# Tuning a minibinder against a MarR regulator

The target is a MarR family transcriptional regulator from Devosia, possibly a single domain of it. Its binding site spans several helices and adjoining loops, mixing charged, polar and hydrophobic side chains.

Target sequence: MAVLDLKHLPGHLARRFHQISTTLFDVEMSRVGLVLTPVQFAALVALRDRPDVDQATLAATIAYDRTTIGGVIDRLAEKGMVERNADPSDRRCKRLKLAPAGRDALAIAEPLVARSQQELVSSLSATEQEQLLGLMQKVVDALGDKSRTSRSH

The starting minibinder, 77 residues long: SRIERELDRAIDEFLARPGDRRLADELYRIAEEAKRAGVRLPGGVNIELLADYVDQYRYDPIFFDSLRDLLQRVIRR

Co-folded model of the target and the binder:
Amino acid sequence: MAVLDLKHLPGHLARRFHQISTTLFDVEMSRVGLVLTPVQFAALVALRDRPDVDQATLAATIAYDRTTIGGVIDRLAEKGMVERNADPSDRRCKRLKLAPAGRDALAIAEPLVARSQQELVSSLSATEQEQLLGLMQKVVDALGDKSRTSRSH
Amino acid sequence: SRIERELDRAIDEFLARPGDRRLADELYRIAEEAKRAGVRLPGGVNIELLADYVDQYRYDPIFFDSLRDLLQRVIRR
Repeated sequence: MAVLDLKHLPGHLARRFHQISTTLFDVEMSRVGLVLTPVQFAALVALRDRPDVDQATLAATIAYDRTTIGGVIDRLAEKGMVERNADPSDRRCKRLKLAPAGRDALAIAEPLVARSQQELVSSLSATEQEQLLGLMQKVVDALGDKSRTSRSH
Repeated sequence: SRIERELDRAIDEFLARPGDRRLADELYRIAEEAKRAGVRLPGGVNIELLADYVDQYRYDPIFFDSLRDLLQRVIRR
């Protein structure tokens, strides 16, 4: 008979870790009156680093669900942070880019997000932080395809 | 106000049954109405941020804990 111990389940720990990370993120954003969620922030970063991508590419870049990324982009466009432009070669395809307000928000948010992530792991030594990131990345690299909802076959 | 009372009711109903999609959609609708009306929330919660998390939760349940924490701050003061 197996007895599950929640504190030894990697998935349970990951959920708690994510909850703490999101809380620290929200605290930092609130200090400057910036209204962004972590997924919205990730989208802004990805568009700064790789402009003029379509929605599917953006979703893949930030590892977000392709069928719901449109809602994230709609909210960012409502905030004036992202623009949608028609692709000249295919009018059904929208190209995404960072608007000036999105660039300004990102410049304010990035150092605050970095602080939140440093606080998240502040109980760990530098060596332990490197080990944690390496082990988490190893799992993600090995199994990342299984987390995507659009891969049915 | 009426919007504030409706928002409180929608929050209570949602927290009682968070998996009920109809309650989540209703919470989103009322949160958006409250945002447009400029409602200020207790507990230091920004109404625009709350609306964003409700919208994201409707499509991705990983946001439940963040949304629940915000909502509990609203109803506790």

No experiment stands behind these structures or binding outcomes; all are computed predictions. Each trial alters the best design so far, called the reference. Target residues are labelled as such, and all others belong to the binder.

## Trial 1: K35E + Q56E

K35, on helix 2, sits near the similarly charged target R75. Q56, on helix 3, hydrogen-bonds to target T37. With K35E + Q56E, is predicted binding tightened or loosened?

Result: Tightened, by the look of it. E35 forms a salt bridge with target R75, which Y28 and E32 release. E56 keeps the hydrogen bond and adds contact with target V39. Turning repulsion into attraction plausibly helps, though either substitution could be responsible. Both carry forward.

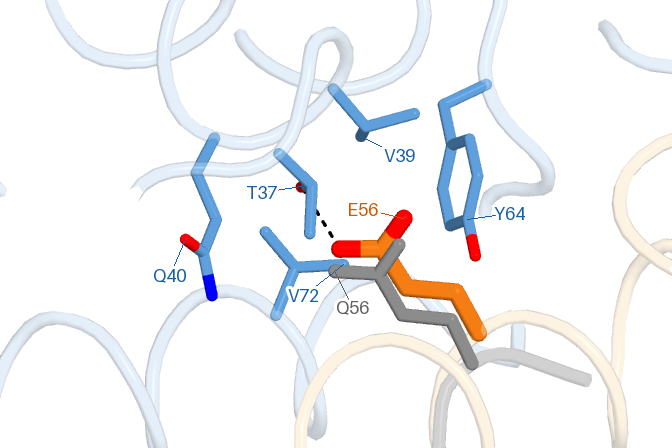
Q56E, with the old side chain gray, the new one orange, and target residues including T37 and V39 blue. In every panel, a dashed line is a polar contact in that particular model; the text follows the consensus of the predictions, so the two can differ.

## Trial 2: D52N + I62K

D52, on helix 3, forms salt bridges with target R75 and K79 and hydrogen-bonds to target Q40. I62, on helix 4, rests against target H18. Which is predicted to bind more tightly, this variant or the reference?

Result: The reference, by far. The variant cannot be placed reliably on the target. Neutralizing D52 may be the cause, but I62K could contribute.

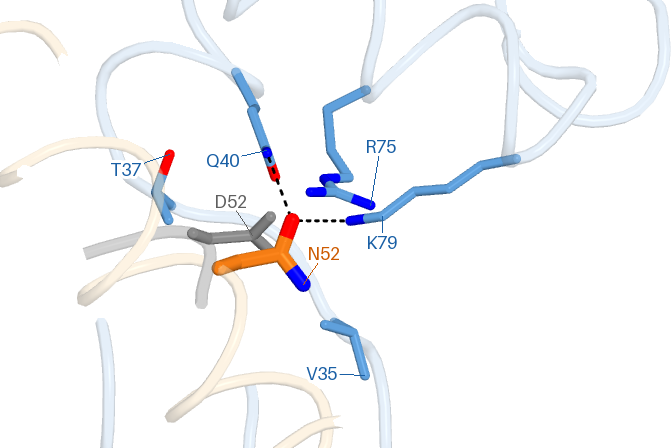
D52N among target T37, Q40, R75 and K79.

## Trial 3: E32M + E48Q

E32, on helix 2, lies near another acid, target E78. E48, on helix 3, contacts target V35, pairs with target K79 and has a backbone hydrogen bond with target R75. Should we expect these substitutions to leave binding intact, or change it?

Result: Leave it intact, in the prediction, so the reference stays. M32 leans on target R75, while Q48 still touches target V35 and K79. The lost salt bridge may be dispensable, or methionine may compensate.

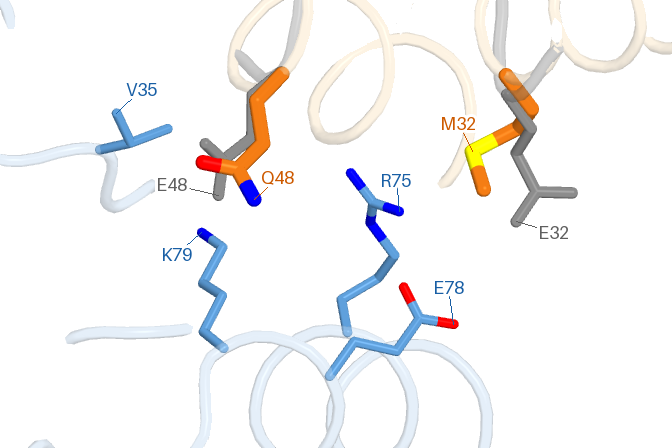
E48Q and E32M with target V35, R75, E78 and K79.

## Trial 4: E35F

E35 pairs with target R75 but also lies near the acidic target E78. With E35F, is modelled binding tightened or loosened?

Result: Seemingly neither, and E35 stays. The ring lies against target R75, E32 regains its salt bridge there, and R36 pairs with target E78. These gains may offset the contacts lost.

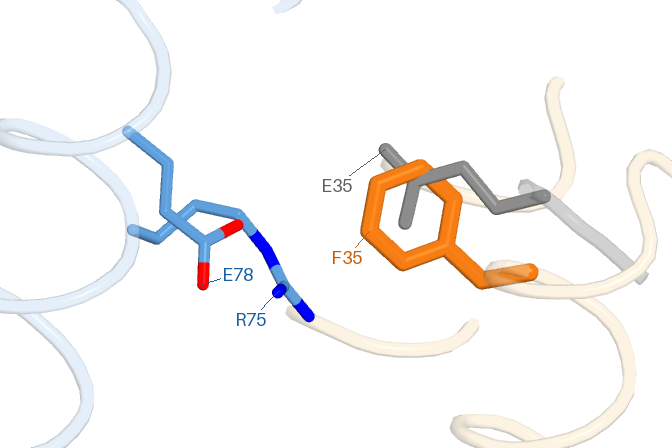
E35F beside target R75 and E78.

## Trial 5: D65Y

The binder's D65, on helix 4, forms a salt bridge with target R15 and touches target Q19. Compare D65Y with the reference: which is expected to bind more tightly?

Result: The reference. Tyrosine reaches the same partners but carries no charge, suggesting that contact alone cannot replace the salt bridge.

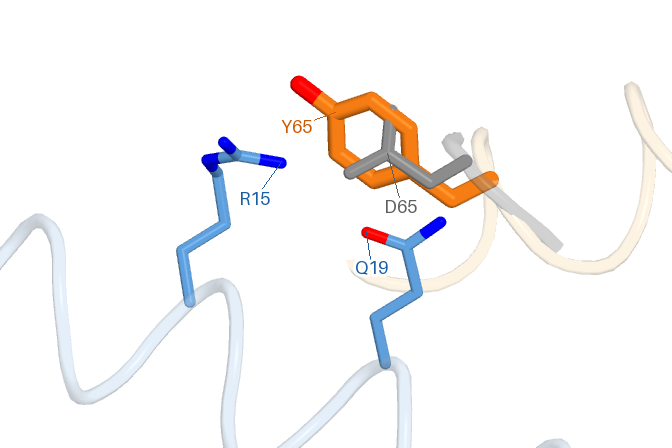
D65Y beside target R15 and Q19.

## Trial 6: D55N

D55, on helix 3, only grazes target G71, V72 and R75. Should we expect D55N to preserve binding, or change it?

Result: Change it, for the better, as predicted here. N55 hydrogen-bonds to the backbone of target G71. The likely reason is that an amide can donate a hydrogen bond to a backbone carbonyl, which a carboxylate cannot. N55 joins the reference.

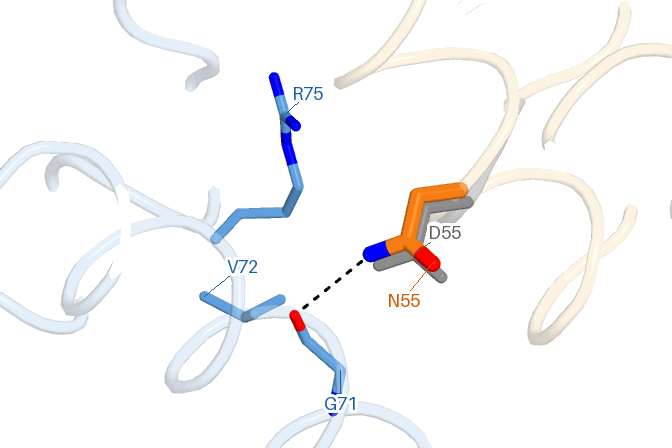
D55N with target G71, V72 and R75.

## Trial 7: Y53E

Y53, on helix 3, nestles against target T22, D26 and T37, hydrogen-bonding to that aspartate. With Y53E, is predicted binding tightened or loosened?

Result: Greatly loosened, it appears, with no dependable bound arrangement. Glutamate removes the ring and would put a negative charge beside target D26, probably a double penalty.

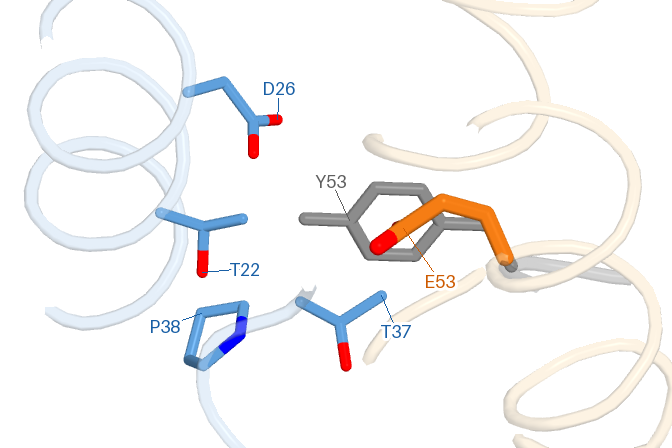
Y53E laid onto the earlier design's pose, near target T22, D26 and T37.

## Trial 8: Y28L + Y53S

Y28, on helix 2, brushes target R75, while Y53 engages target T22, D26 and T37. Which should bind more tightly in the model, this variant or the reference?

Result: The reference, by a wide margin. No convincing complex emerges. Serine keeps a hydroxyl but is probably too short to stand in for Y53, although Y28L may share the blame.

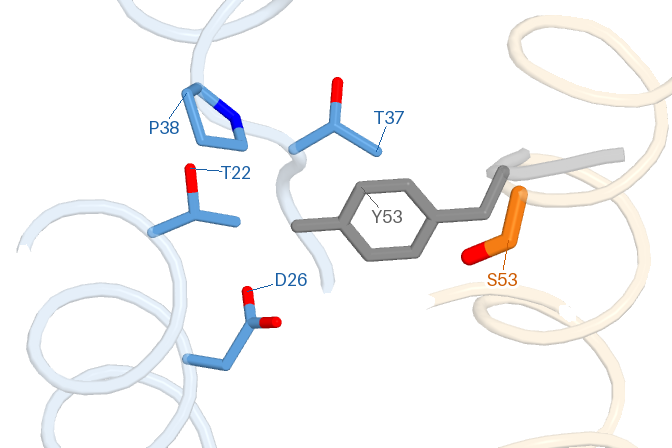
Y53S with target T22, D26, T37 and P38.

## Trial 9: D60N

D60, in the loop between helices 3 and 4, makes faint contact with target Y64. Should we expect D60N to leave binding intact, or change it?

Result: Change it, with a predicted improvement, and N60 is kept. It only skims target Y64, D65 and T68, but N55 gains contact with target R75, and F63 with target Y64. Removing a negative charge near target D65 may let this region settle closer.

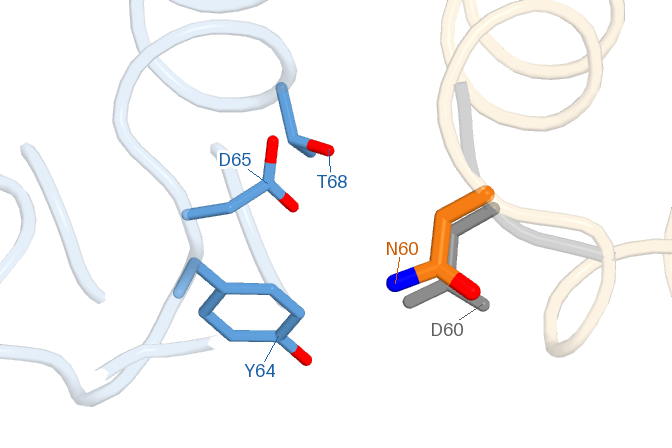
D60N near target Y64, D65 and T68.

## Trial 10: Y53F + E56K

Y53 hydrogen-bonds to target D26. E56 hydrogen-bonds to target T37 and touches target V39 and V72. With Y53F + E56K, is computed binding tightened or loosened?

Result: Sharply loosened, by the look of it, leaving the binder's placement uncertain. Phenylalanine lacks the hydroxyl, and lysine reverses a charge and cannot accept a hydrogen bond. Either could explain the loss.

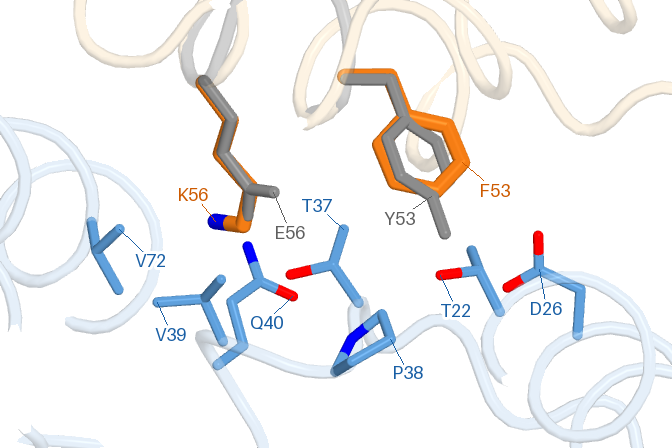
E56K and Y53F laid onto the earlier design's pose, with target D26, T37, V39 and V72.

## Trial 11: Y28D + D65N

Y28 is just within reach of target R75, and the binder's D65 pairs with target R15. Which has the tighter predicted binding, this variant or the reference?

Result: The reference, by a long way. D28 finds no lasting partner, N65 scarcely reaches target R15 and Q19, and N55 loses its bond to target G71. The missing salt bridge fits trial 5, but Y28D may add to the damage.

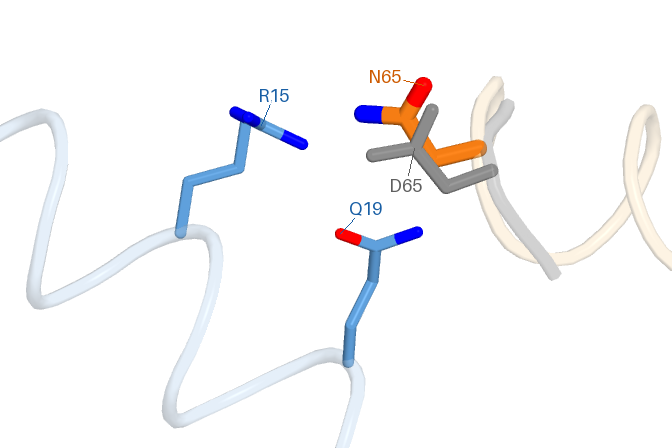
D65N near target R15 and Q19.

## Trial 12: D52Q + N60Y

D52 bridges target R75 and K79 while contacting target T37 and Q40. N60 lightly touches target Y64, D65 and T68. Should we expect binding to hold steady, or change?

Result: Change, and the prediction is much worse. Q52 hydrogen-bonds to target Q40 and K79 but forms no salt bridges, and Y60 rests on target D65. As in trial 2, the charge at 52 seems important, though neither trial isolates it.

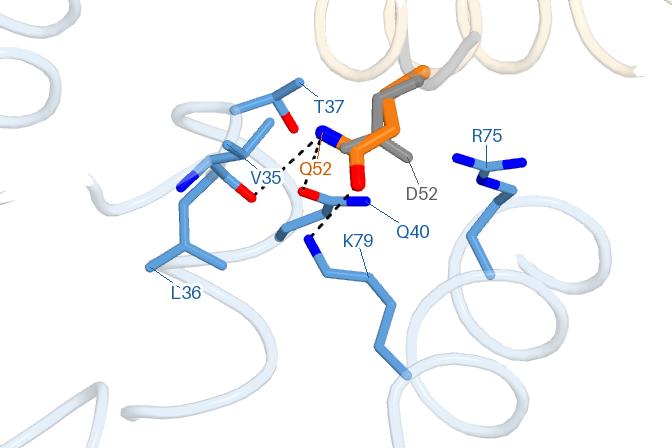
D52Q among target T37, Q40, R75 and K79.

## Trial 13: E32K + D69R

E32 faces a like charge in target E78, and D69, on helix 4, hardly reaches target Q19. With both charges reversed, is predicted binding tightened or loosened?

Result: Tightened, it seems. K32 forms a salt bridge with target E78, while R69 only brushes target T22 and T23. The new charge pair is an appealing explanation, but its effect cannot be separated from that of D69R. Both carry forward.

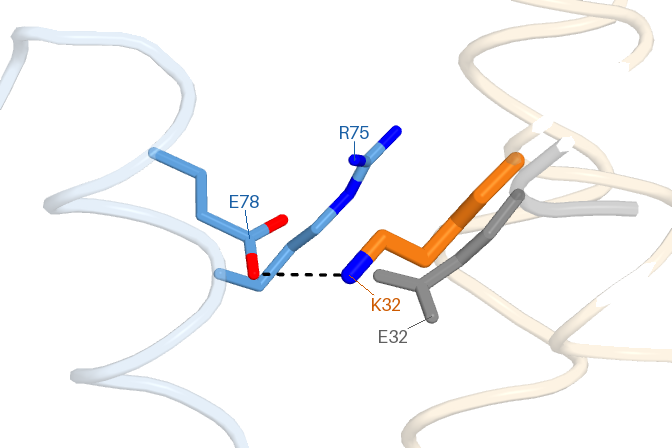
E32K beside target R75 and E78.

## Trial 14: N46Q + E48K

N46, in a loop, grazes target V35. E48 contacts target V35 and R75 and pairs with target K79. Compare this variant with the reference: which is expected to bind more tightly?

Result: The reference, by far. The variant has no trustworthy docked position. Lysine at 48 would face target R75 and K79, so repulsion is a reasonable guess, with the role of N46Q unresolved.

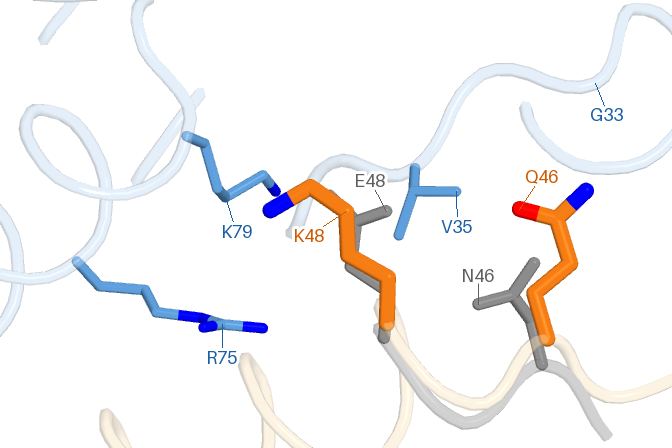
E48K and N46Q laid onto the earlier design's pose, near target V35, R75 and K79.

## Trial 15: E48K + E56P

Along helix 3, E48 pairs with target K79 and E56 hydrogen-bonds to target T37. Should we expect these substitutions to leave binding intact, or change it?

Result: Change it, with a large predicted loss and no clear binding geometry. Besides the possible repulsion at 48, proline removes a hydrogen-bonding side chain and may distort the helix.

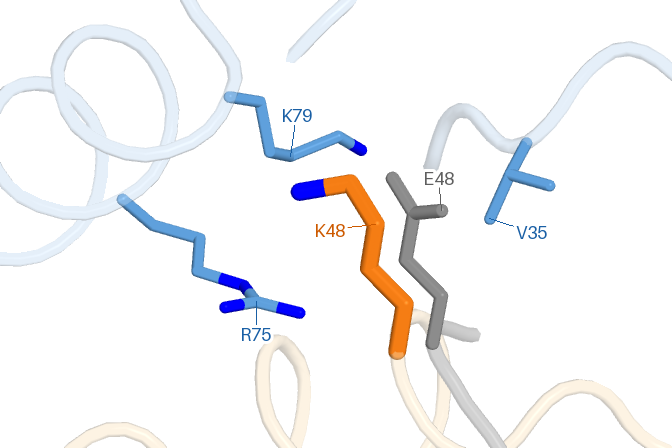
E48K laid onto the earlier design's pose, with target V35, R75 and K79.

## Trial 16: Y28N + E48L

Y28 skims target R75 and E78, while E48 engages target V35, R75 and K79. With Y28N + E48L, is modelled binding tightened or loosened?

Result: Much loosened, apparently. L48 still lies against target V35 and K79 but loses the polar bonds, N28 has no stable contact, and K32 parts from target E78. Since glutamine is tolerated in trial 3, position 48 may need polarity more than charge, or Y28 may matter more than its contacts suggest.

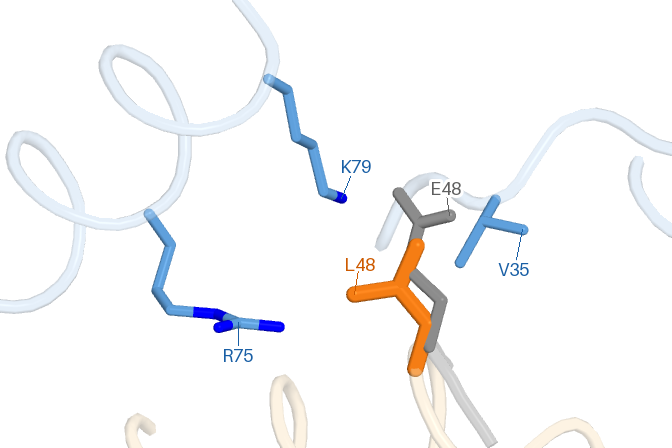
E48L beside target V35, R75 and K79.

## Trial 17: N60Q + F63V

N60 now rests on target T68, and F63, on helix 4, fits against target V39, Y64 and T68. Which is predicted to bind more tightly, this variant or the reference?

Result: The reference, by a large margin. Q60 shifts to target Y64, and V63 makes no consistent contact. Valine is probably too small to cover the ring's surface, though N60Q may also cost something.

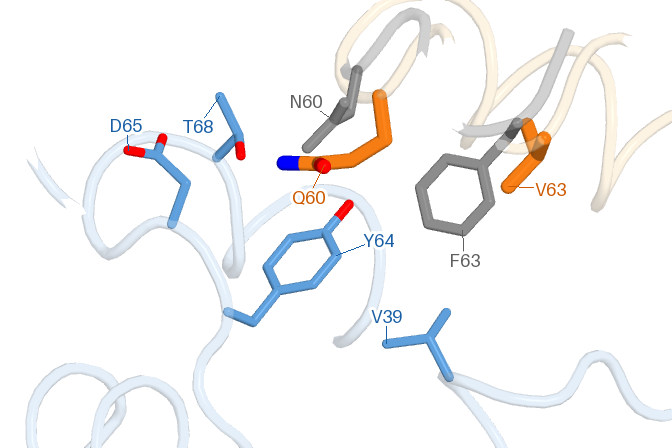
N60Q and F63V with target V39, Y64, D65 and T68.

## Trial 18: E35W + D65H

E35 pairs with target R75. The binder's D65 pairs with target R15 and hydrogen-bonds to target Q19. Should we expect binding to stay as it is, or change?

Result: Change, for the worse in the prediction. W35 spreads over target R75, E78 and K79, while H65 merely rests against target Q19. Given that a ring at 35 is tolerated in trial 4, the lost acid at 65 is the likelier cause, though not an isolated one.

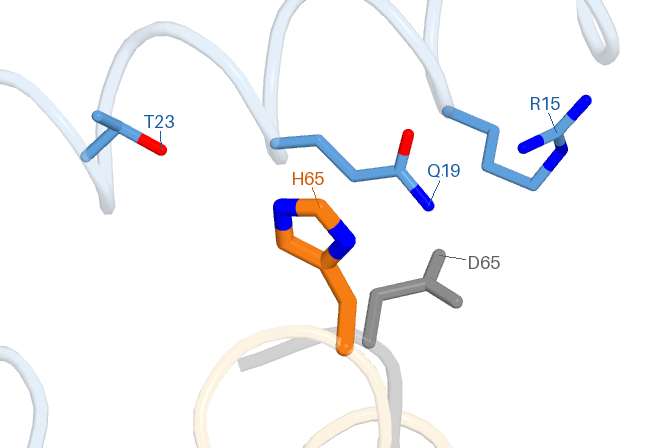
D65H with target R15, Q19 and T23.

## Trial 19: R69Y

R69 makes only glancing contact with target T22 and T23. With R69Y, is predicted binding tightened or loosened?

Result: Loosened, by the look of it, so R69 stays. Y69 grazes target T23, and the binder's D65 lets go of target Q19 while gaining contact with target R15. The effect may be indirect, since contacts at 69 do not explain it.

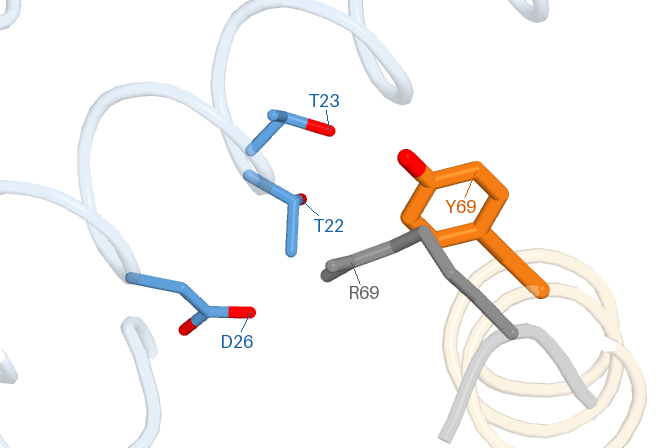
R69Y near target T22, T23 and D26.

## The resulting design

The overall best is the design from trial 13, carrying E32K + K35E + D55N + Q56E + D60N + D69R. It is predicted to bind far better than the start, and its interface is modelled with confidence.

Final sequence: SRIERELDRAIDEFLARPGDRRLADELYRIAKEAERAGVRLPGGVNIELLADYVNEYRYNPIFFDSLRRLLQRVIRR

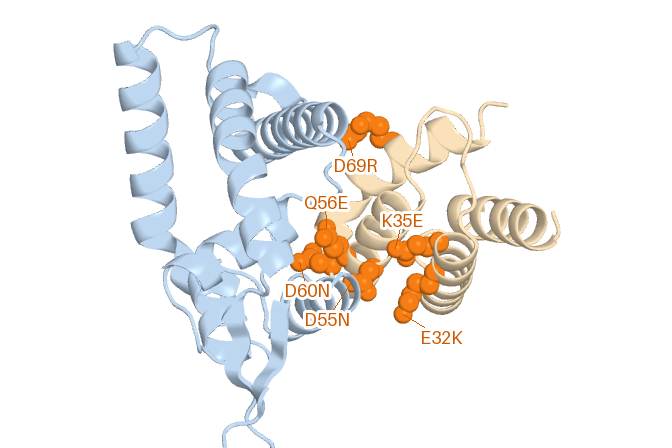
The final complex, target pale blue and binder pale orange, with side chains that differ from the start as orange spheres.

## What this target wants from a binder

The predictions favor an interface centred on helix 3. Aspartate at 52 bridges target R75 and K79, supported by an acid, or perhaps an amide, at 48. Tyrosine at 53 offers a ring and a hydrogen bond to target D26, asparagine at 55 bonds to the backbone of target G71, and glutamate at 56 engages target T37. L49 and Y59 add surface contact but are never varied.

Beyond that helix, the predictions favor asparagine over aspartate at 60, an aromatic ring at 63, an acid at 65 facing target R15, and arginine over tyrosine at 69. Helix 2 allows some choice: lysine at 32 complements target E78, and position 35 accepts glutamate or phenylalanine.

They argue against an acid at 53 and against giving up the acid at 65. Paired substitutions, where blame is less certain, also warn against neutralizing 52, lysine or leucine at 48, lysine or proline at 56, trimming the side chains at 53 or 63, and replacing Y28.